The binder covers a largely helical surface of an acyl dehydratase from Laceyella, where a phenylalanine and two leucines lie among serines, a glutamine and several charged side chains. The binder is a 70-residue miniprotein that meets this surface mainly with its first two helices. Every structure and binding outcome here comes from computation rather than experiment.

Target sequence: MKADTPVKGVANLRLRDMKSQGKTYETLMLGERIEESKTVERRDVFSYLGSADDLNPLFSQSAYAERTEFEQVVVPPSLLVNWFSALVSMKLPGPGSLVQSMQFDFPAPLFIQEEVVLMLEISDKLDHDKKVKLVAKGMSGDKIVAEGELVVCPPRPLKPLFKDAFENF

Starting binder: HLSAEEEFEEGEEFVRALIAKGGSSGIIRYLAQFREINPPESERVARSAIEMEGIKDETRREVIELLLNQ

Structure prediction before any mutation:
Amino acid sequence: MKADTPVKGVANLRLRDMKSQGKTYETLMLGERIEESKTVERRDVFSYLGSADDLNPLFSQSAYAERTEFEQVVVPPSLLVNWFSALVSMKLPGPGSLVQSMQFDFPAPLFIQEEVVLMLEISDKLDHDKKVKLVAKGMSGDKIVAEGELVVCPPRPLKPLFKDAFENF
Amino acid sequence: HLSAEEEFEEGEEFVRALIAKGGSSGIIRYLAQFREINPPESERVARSAIEMEGIKDETRREVIELLLNQ
Repeated sequence: MKADTPVKGVANLRLRDMKSQGKTYETLMLGERIEESKTVERRDVFSYLGSADDLNPLFSQSAYAERTEFEQVVVPPSLLVNWFSALVSMKLPGPGSLVQSMQFDFPAPLFIQEEVVLMLEISDKLDHDKKVKLVAKGMSGDKIVAEGELVVCPPRPLKPLFKDAFENF
Repeated sequence: HLSAEEEFEEGEEFVRALIAKGGSSGIIRYLAQFREINPPESERVARSAIEMEGIKDETRREVIELLLNQ
């Protein structure tokens, strides 16, 4: 039986919750793609900053940011990277994936209450190492707020919890 | 530009995020930075922080000390 894959945008509770891993190297296909939209909320940015111990006033204090060329607090670029990493971990390839490297540029700033569309797409499969490359792009309206690529180790089969009687020796 | 009330609310929100993390040094450092930028609203936030649920006793004392050294 094929591994249960979620319906695009909606996962059946029974099907999704019964899987512990995302897609393996062998099942991933070039051009596989996901998109996720979100509206940036101040609560989420501040939660990230608190967790990161990041007190940069450009990200946290409107009184400061208003005196800069940005004129308002800027969403930390590292939070955008964090969102792409979470998509790798949860969606493509999904649980068990490990990001090995990433490179990002942030051509335009993202601001509080803007909508951002995050896209990931499998752009290459690296047969030597059994890894995949993903291209990433974040858009808010017409502006590119993040773009880059990631090299990811997809999940691999888990070891058995205990030895099979057949394989005990 | 944010109004004085909006800047106070922003500061309260950030202090609550730092309390949720459990870090006392982050709250004091933030309030000290904020005091350099906007002293009146920083004082309001500091006074509010003393009363916030989840603030640790040591952190509350440090915030009080920050207020006394203005």

Each variant is made from the reference, meaning the best design so far, and is compared with it. All changes are in the binder.

The first variant has glutamine in place of Glu9 and aspartate in place of Glu10, both in helix 1. Glu9 only grazes target Arg42, while Glu10 forms a salt bridge with it, rests against target Phe46 and hydrogen-bonds to the side chain and backbone of target Ser62. Introducing the pair decreases predicted affinity, and the reference stays. No reliable bound structure emerges. Aspartate keeps the charge but may be too short to reach Ser62, though the two changes cannot be separated.

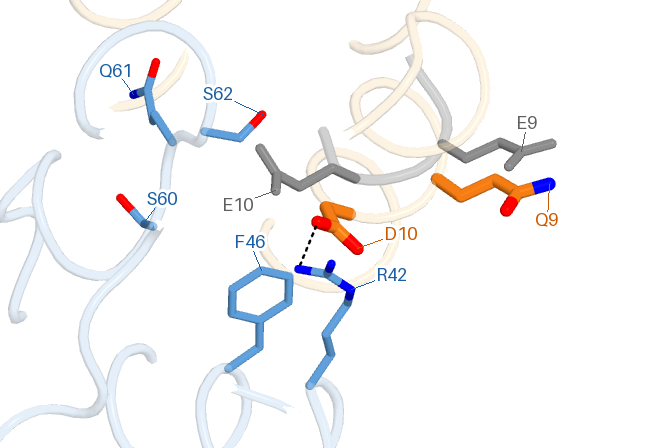
Aspartate in place of Glu10 and glutamine in place of Glu9 near target Arg42, Phe46 and Ser62, with old side chains gray, new ones orange and target residues blue. Throughout, dashed lines are the polar contacts of just the one model drawn; the text goes by what most predictions agree on, which may be fewer bonds.

Glutamine in place of Glu10 comes with valine in place of Glu13, a helix 1 residue that pairs with target Arg42 and touches Phe46. Against the reference, this variant loses on predicted affinity. Its position on the target is uncertain, but removing two negative charges beside an arginine plausibly costs attraction.

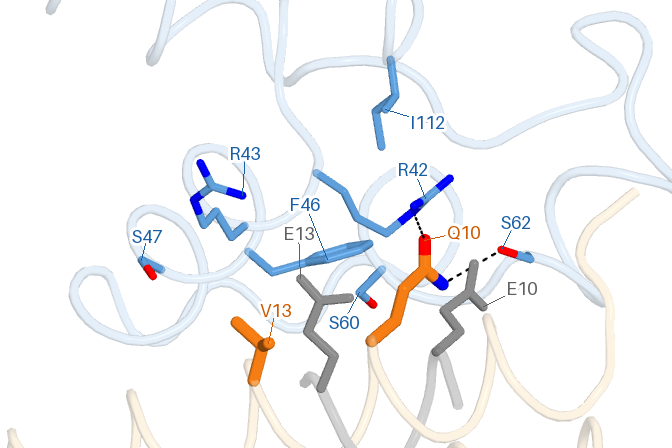
Glutamine in place of Glu10 and valine in place of Glu13, near target Arg42, Arg43, Phe46 and Ser62.

Another variant has lysine in place of Glu7 in helix 1 and asparagine in place of Gly23 in the following loop. Glu7 sits near the like charge of target Glu66, and Gly23 has no lasting contact. Predicted recognition of the target is better, and this becomes the reference. Lys7 forms a salt bridge with Glu66, and Asn23 hydrogen-bonds to target Asp53 and the backbone of Gly50. Binder Lys21 also gains a hydrogen bond to target Ser47, while the binder's first two residues lose some contacts. Turning repulsion into attraction and anchoring the loop could each contribute.

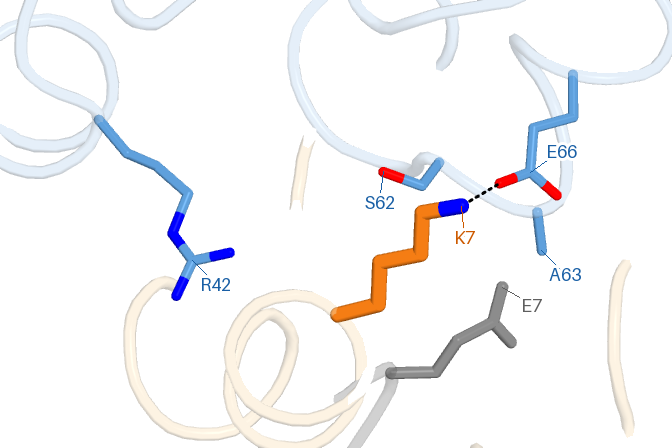
Lysine in place of Glu7, near target Ser62, Ala63 and Glu66.

Aspartate in place of Phe14 alters the middle of helix 1, where the ring nestles among target Phe46, Leu49, Leu55 and Ser60. If this change is introduced, the computed verdict for binding is severe impairment. The binder cannot be placed with confidence, probably because a charge that prefers water now faces a hydrophobic patch.

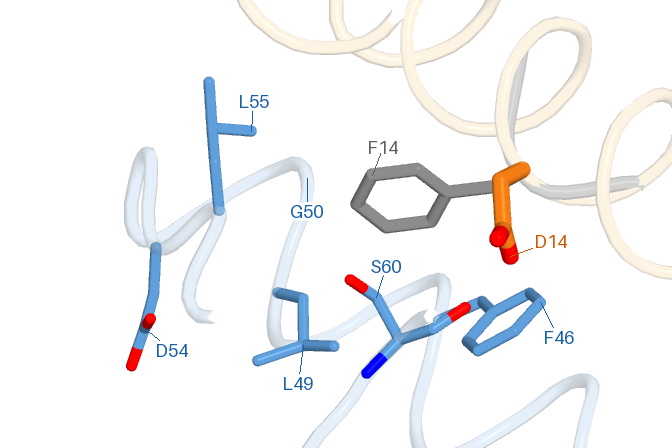
Aspartate in place of Phe14, overlaid on the reference pose beside target Phe46, Leu49 and Leu55.

Lysine in place of Glu10 is paired with methionine in place of Tyr30, in helix 2. In this reference, Glu10 touches target Arg42, Phe46 and Gln61 and holds both hydrogen bonds to Ser62, while Tyr30 leans on target Gln61. Predicted affinity is flagged as sharply down. There is no dependable pose to inspect, but lysine cannot accept hydrogen bonds and may be repelled by Arg42. The methionine's share is unknown.

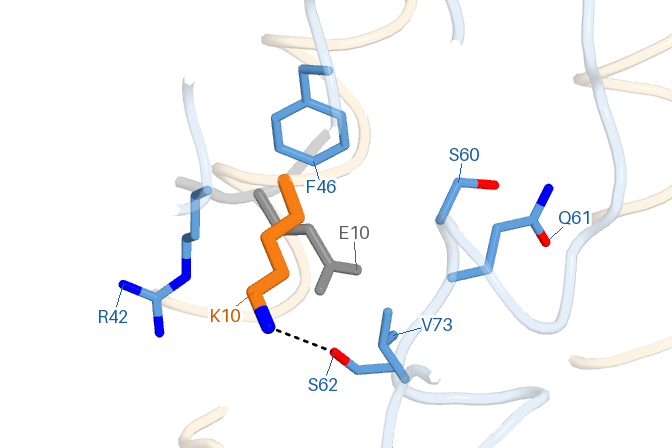
Lysine in place of Glu10, near target Arg42, Phe46, Gln61 and Ser62.

Leucine in place of Glu10 and aspartate in place of Glu13 alter the binder's links to target Ser62 and Arg42. Glu13 here also hydrogen-bonds to the backbone of target Arg43. Introducing both changes greatly decreases predicted affinity, and the binding mode is unresolved. Leucine's side chain makes no hydrogen bonds, and the shorter acid may fall short of its partners.

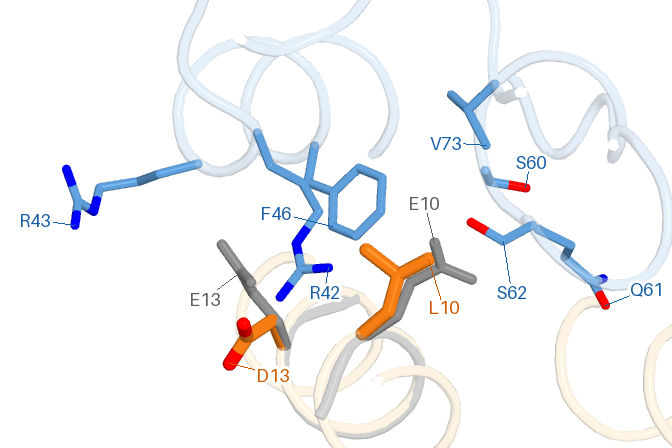
Leucine in place of Glu10 and aspartate in place of Glu13, overlaid on the reference pose beside target Arg42, Arg43 and Ser62.

Tryptophan in place of Phe14 enlarges the ring that sits against target Phe46, Leu49 and Leu55. Against the reference, the variant loses heavily on modelled affinity. No trustworthy complex results. Since tryptophan is also aromatic and largely nonpolar, its size or shape is the likely problem.

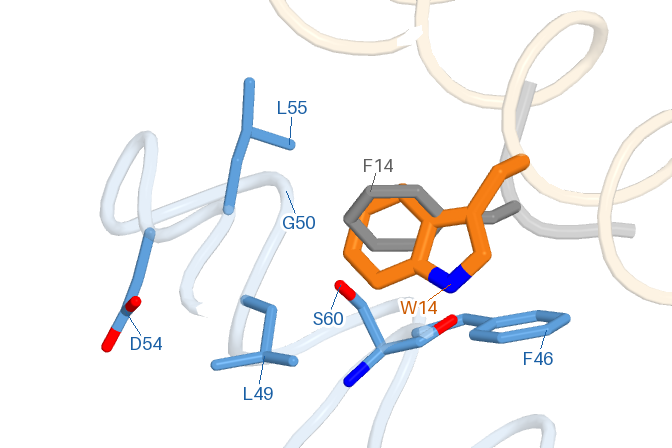
Tryptophan in place of Phe14, near target Phe46, Leu49, Leu55 and Ser60.

Alanine in place of Asn38 trims a loop residue just past helix 2 that only brushes target Ala63. Predicted recognition is far better, and the variant becomes the reference. Ala38 makes the same marginal contact. Elsewhere, binder His1 and Leu2 regain contacts with target Glu66 and Ser62, while binder Glu6 and Ile37 lose backbone hydrogen bonds to target Arg42 and Arg67, respectively. These contacts do not readily explain so large a gain, which may reflect the loop's own conformation.

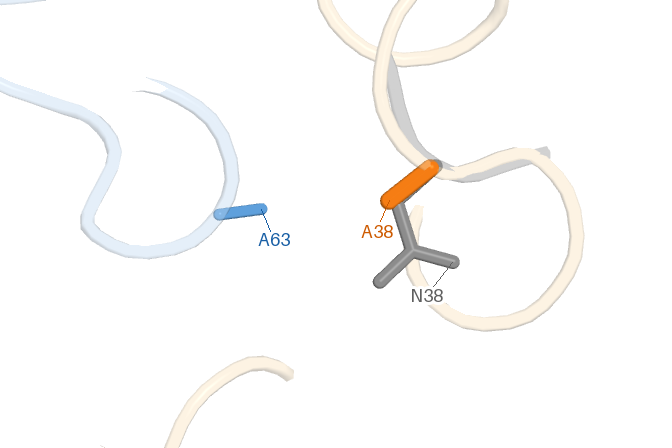
Alanine in place of Asn38, beside target Ala63.

Lysine in place of Glu10 and arginine in place of Glu13 reverse the charges of the residues bonded to target Ser62 and Arg42. With both introduced, the expected verdict for binding is severe impairment. The new contacts cannot be read reliably, but two positive side chains would probably repel Arg42 as well as undo the glutamates' bonds.

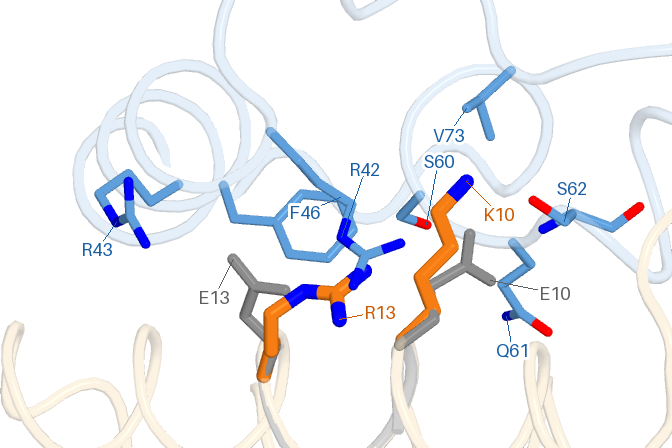
Lysine in place of Glu10 and arginine in place of Glu13, overlaid on the reference pose beside target Arg42, Phe46 and Ser62.

Tryptophan in place of Glu10, the partner of target Ser62, comes with phenylalanine in place of Tyr30, which touches target Gln61. Computed affinity registers a steep drop, and the variant has no well-defined placement. A bulky ring at position 10 seems more disruptive than a missing hydroxyl at position 30, although neither change is isolated.

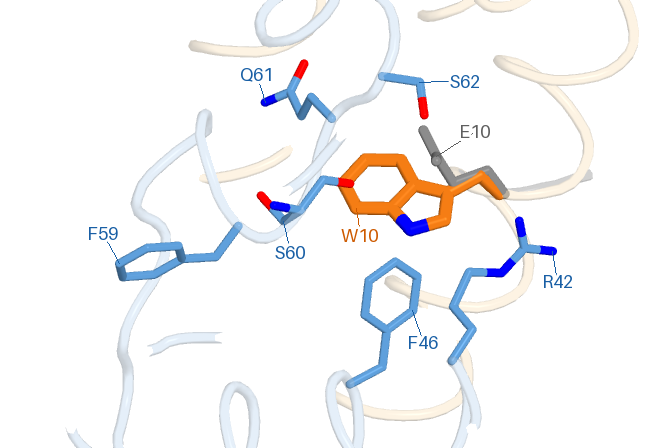
Tryptophan in place of Glu10, overlaid on the reference pose beside target Arg42, Phe46 and Ser62.

In helix 2, a variant carries aspartate in place of Phe34 and arginine in place of Ile37. Phe34 lies against target Gln61, and Ile37 against target Ala63 and Tyr64. Introducing these changes decreases predicted affinity. Asp34 finds no steady partner, Arg37 keeps only Tyr64, and binder Gln33 loses contact with target Pro57. The charged pair probably covers this stretch less closely.

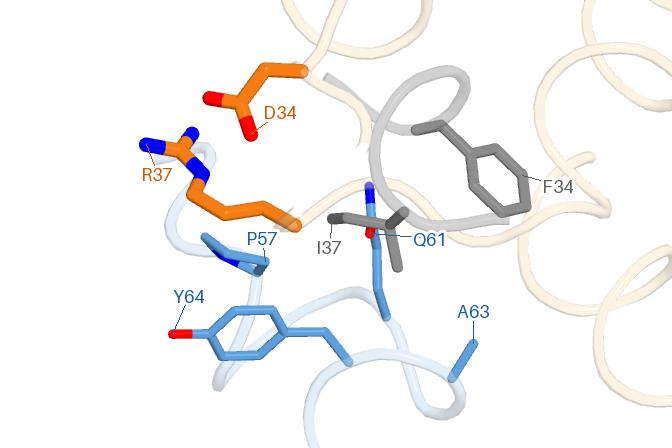
Arginine in place of Ile37 and aspartate in place of Phe34, near target Pro57, Gln61, Ala63 and Tyr64.

Threonine in place of Phe14 and lysine in place of Phe34 remove the rings facing the target's hydrophobic patch and its Gln61. Against the reference, the variant loses by a wide margin on predicted affinity. Lys34 still touches Gln61 and adds a hydrogen bond to it, but Thr14 hardly reaches target Phe46, Leu49 and Ser60. An underfilled patch is the likelier cause, even though binder Leu18 now meets target Leu55.

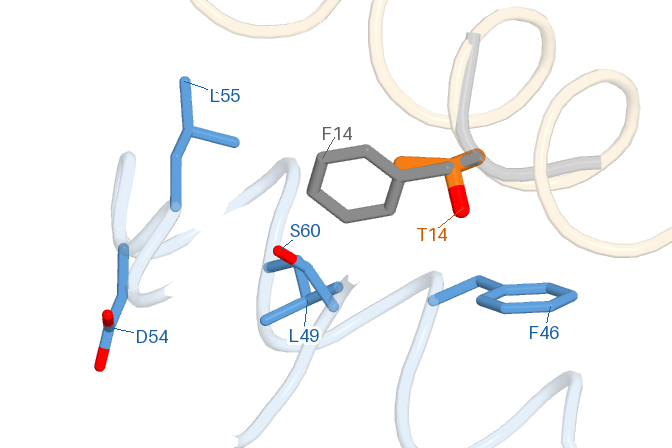
Threonine in place of Phe14, near target Phe46, Leu49, Leu55 and Ser60.

Leucine in place of Phe14 puts an aliphatic side chain where the ring spans target Phe46, Leu49, Leu55 and Ser60. Modelled recognition is poorer. Leu14 retains only Phe46, while binder Leu18 picks up Leu55. The loss is milder than with aspartate or tryptophan, which suggests that leucine has suitable chemistry and fits, but covers too little.

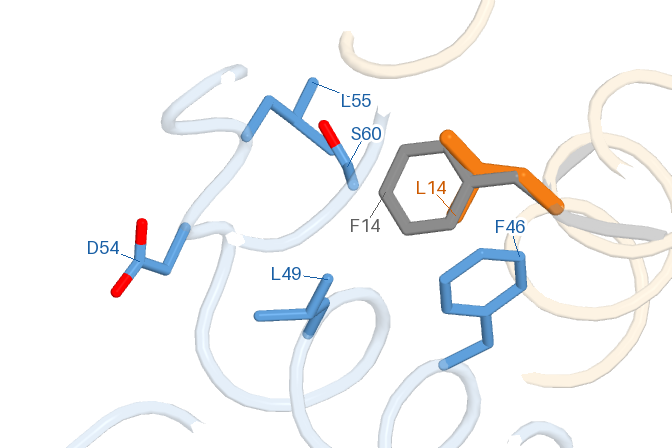
Leucine in place of Phe14, near target Phe46, Leu49, Leu55 and Ser60.

Tyrosine in place of Leu2 is combined with lysine in place of Tyr30. Leu2, in the N-terminal loop, touches target Ser62 and bonds through its backbone to target Glu66, while Tyr30 rests on target Gln61. If both are introduced, the predicted verdict for binding is severe impairment. Tyr2 touches Ser62 and Glu66 without the backbone bond, and Lys30 keeps Gln61 while adding hydrogen bonds to target Ser60 and the Leu55 backbone. Binder His1 leaves Glu66, and binder Gln33 loses its bond to Gln61. This mix of gains and losses leaves the size of the drop unexplained.

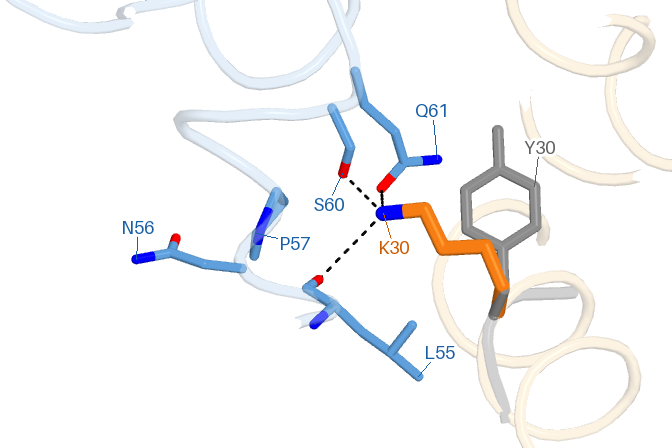
Lysine in place of Tyr30, near target Leu55, Ser60 and Gln61.

Tyrosine in place of Lys21, in helix 1, accompanies valine in place of Gln33, in helix 2. Lys21 hydrogen-bonds to target Ser47 and lies over Gly50 and Ser51. Gln33 touches target Pro57 and hydrogen-bonds to target Gln61 and the Leu55 backbone. Expected affinity is flagged as far lower. Tyr21 reproduces the lysine's contacts, whereas Val33 keeps only Pro57, and binder Asn23 loses its bond to Gly50. The missing hydrogen bonds are a plausible cause, though tyrosine's bulk may contribute.

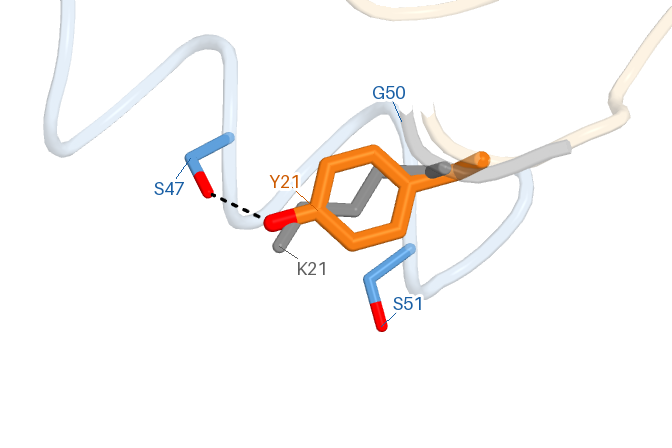
Tyrosine in place of Lys21, near target Ser47, Gly50 and Ser51.

Tryptophan in place of Phe34 enlarges the ring that lies against target Gln61. Introducing it decreases computed affinity. Trp34 keeps that contact and binder Tyr30 gains a bond to the backbone of target Ser60, but binder Glu10 and Gln33 both lose interactions with Gln61. The larger ring may disturb how its neighbours meet this glutamine.

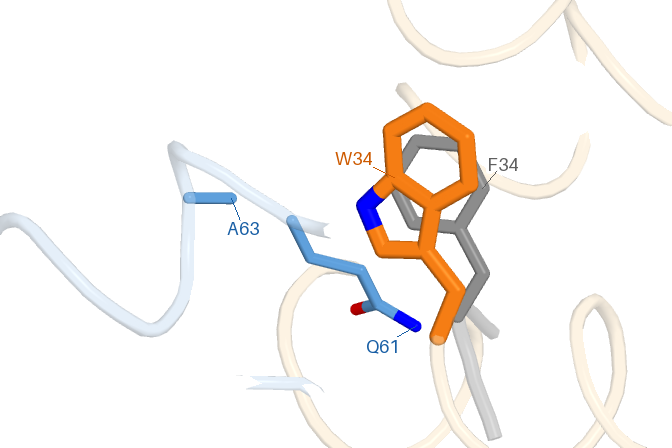
Tryptophan in place of Phe34, near target Gln61 and Ala63.

Alanine in place of Lys21 is paired with glutamine in place of Phe34. Lys21 contacts target Ser47, Gly50 and Ser51, and Phe34 contacts target Gln61. Against the reference, this variant wins on predicted affinity, and both changes are kept. Ala21 touches only Gly50, Gln34 stays against Gln61, and binder Ile37 adds a contact with target Pro57. The contacts explain little of the gain. Perhaps alanine sits comfortably over the glycine, or glutamine suits its polar neighbour, but neither can be credited alone.

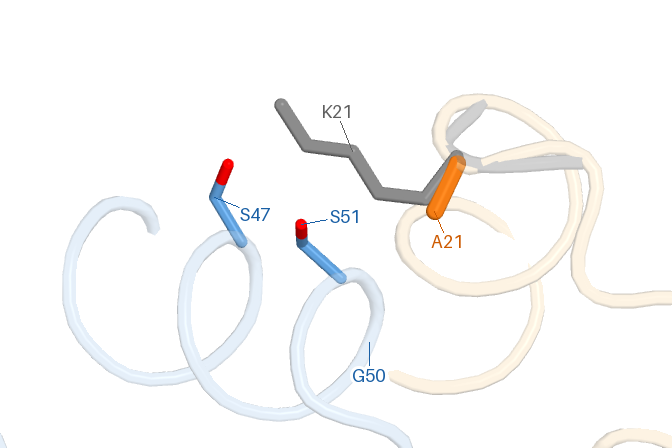
Alanine in place of Lys21, near target Ser47, Gly50 and Ser51.

That variant is the best overall. It differs from the start by Lys7, Ala21, Asn23, Gln34 and Ala38, ranks far above it in predicted binding, and has a confidently modelled interface.

Final binder: HLSAEEKFEEGEEFVRALIAAGNSSGIIRYLAQQREIAPPESERVARSAIEMEGIKDETRREVIELLLNQ

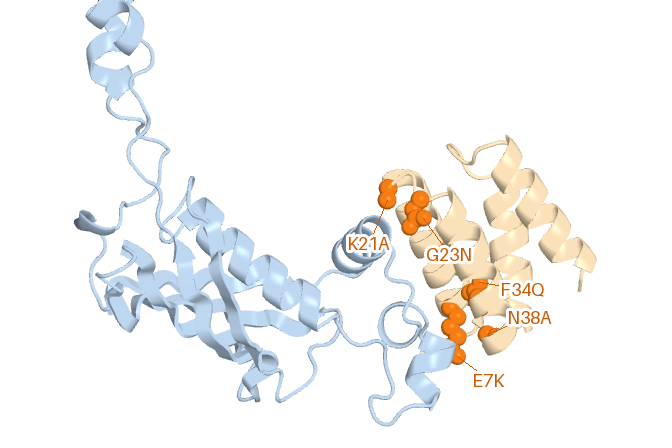
The whole final complex, with the target pale blue, the binder pale orange and the side chains that differ from the start as orange spheres.

For this target, the predictions favor phenylalanine at binder position 14, covering target Phe46, Leu49 and Leu55. Leucine serves less well, and tryptophan or aspartate far less well. Beside it they favor glutamates at binder positions 10 and 13, which hydrogen-bond to target Ser62 and pair with target Arg42, respectively. Every variant lacking Glu10 ranks lower, although each carries a second change.

On helix 2, the predictions favor keeping Tyr30 against target Gln61, Gln33 for its hydrogen bonds, and the nonpolar Ile37 over target Pro57, Ala63 and Tyr64, all on the evidence of paired changes. Around the edges, they favor a lysine at binder position 7 facing target Glu66 together with an asparagine at 23 reaching target Asp53, and a small residue at 21 together with glutamine at 34. Alanine at 38 is strongly favored on its own, despite making almost no contact. They weigh against positive charges facing target Arg42, tryptophan at binder position 34, and a charged pair at 34 and 37.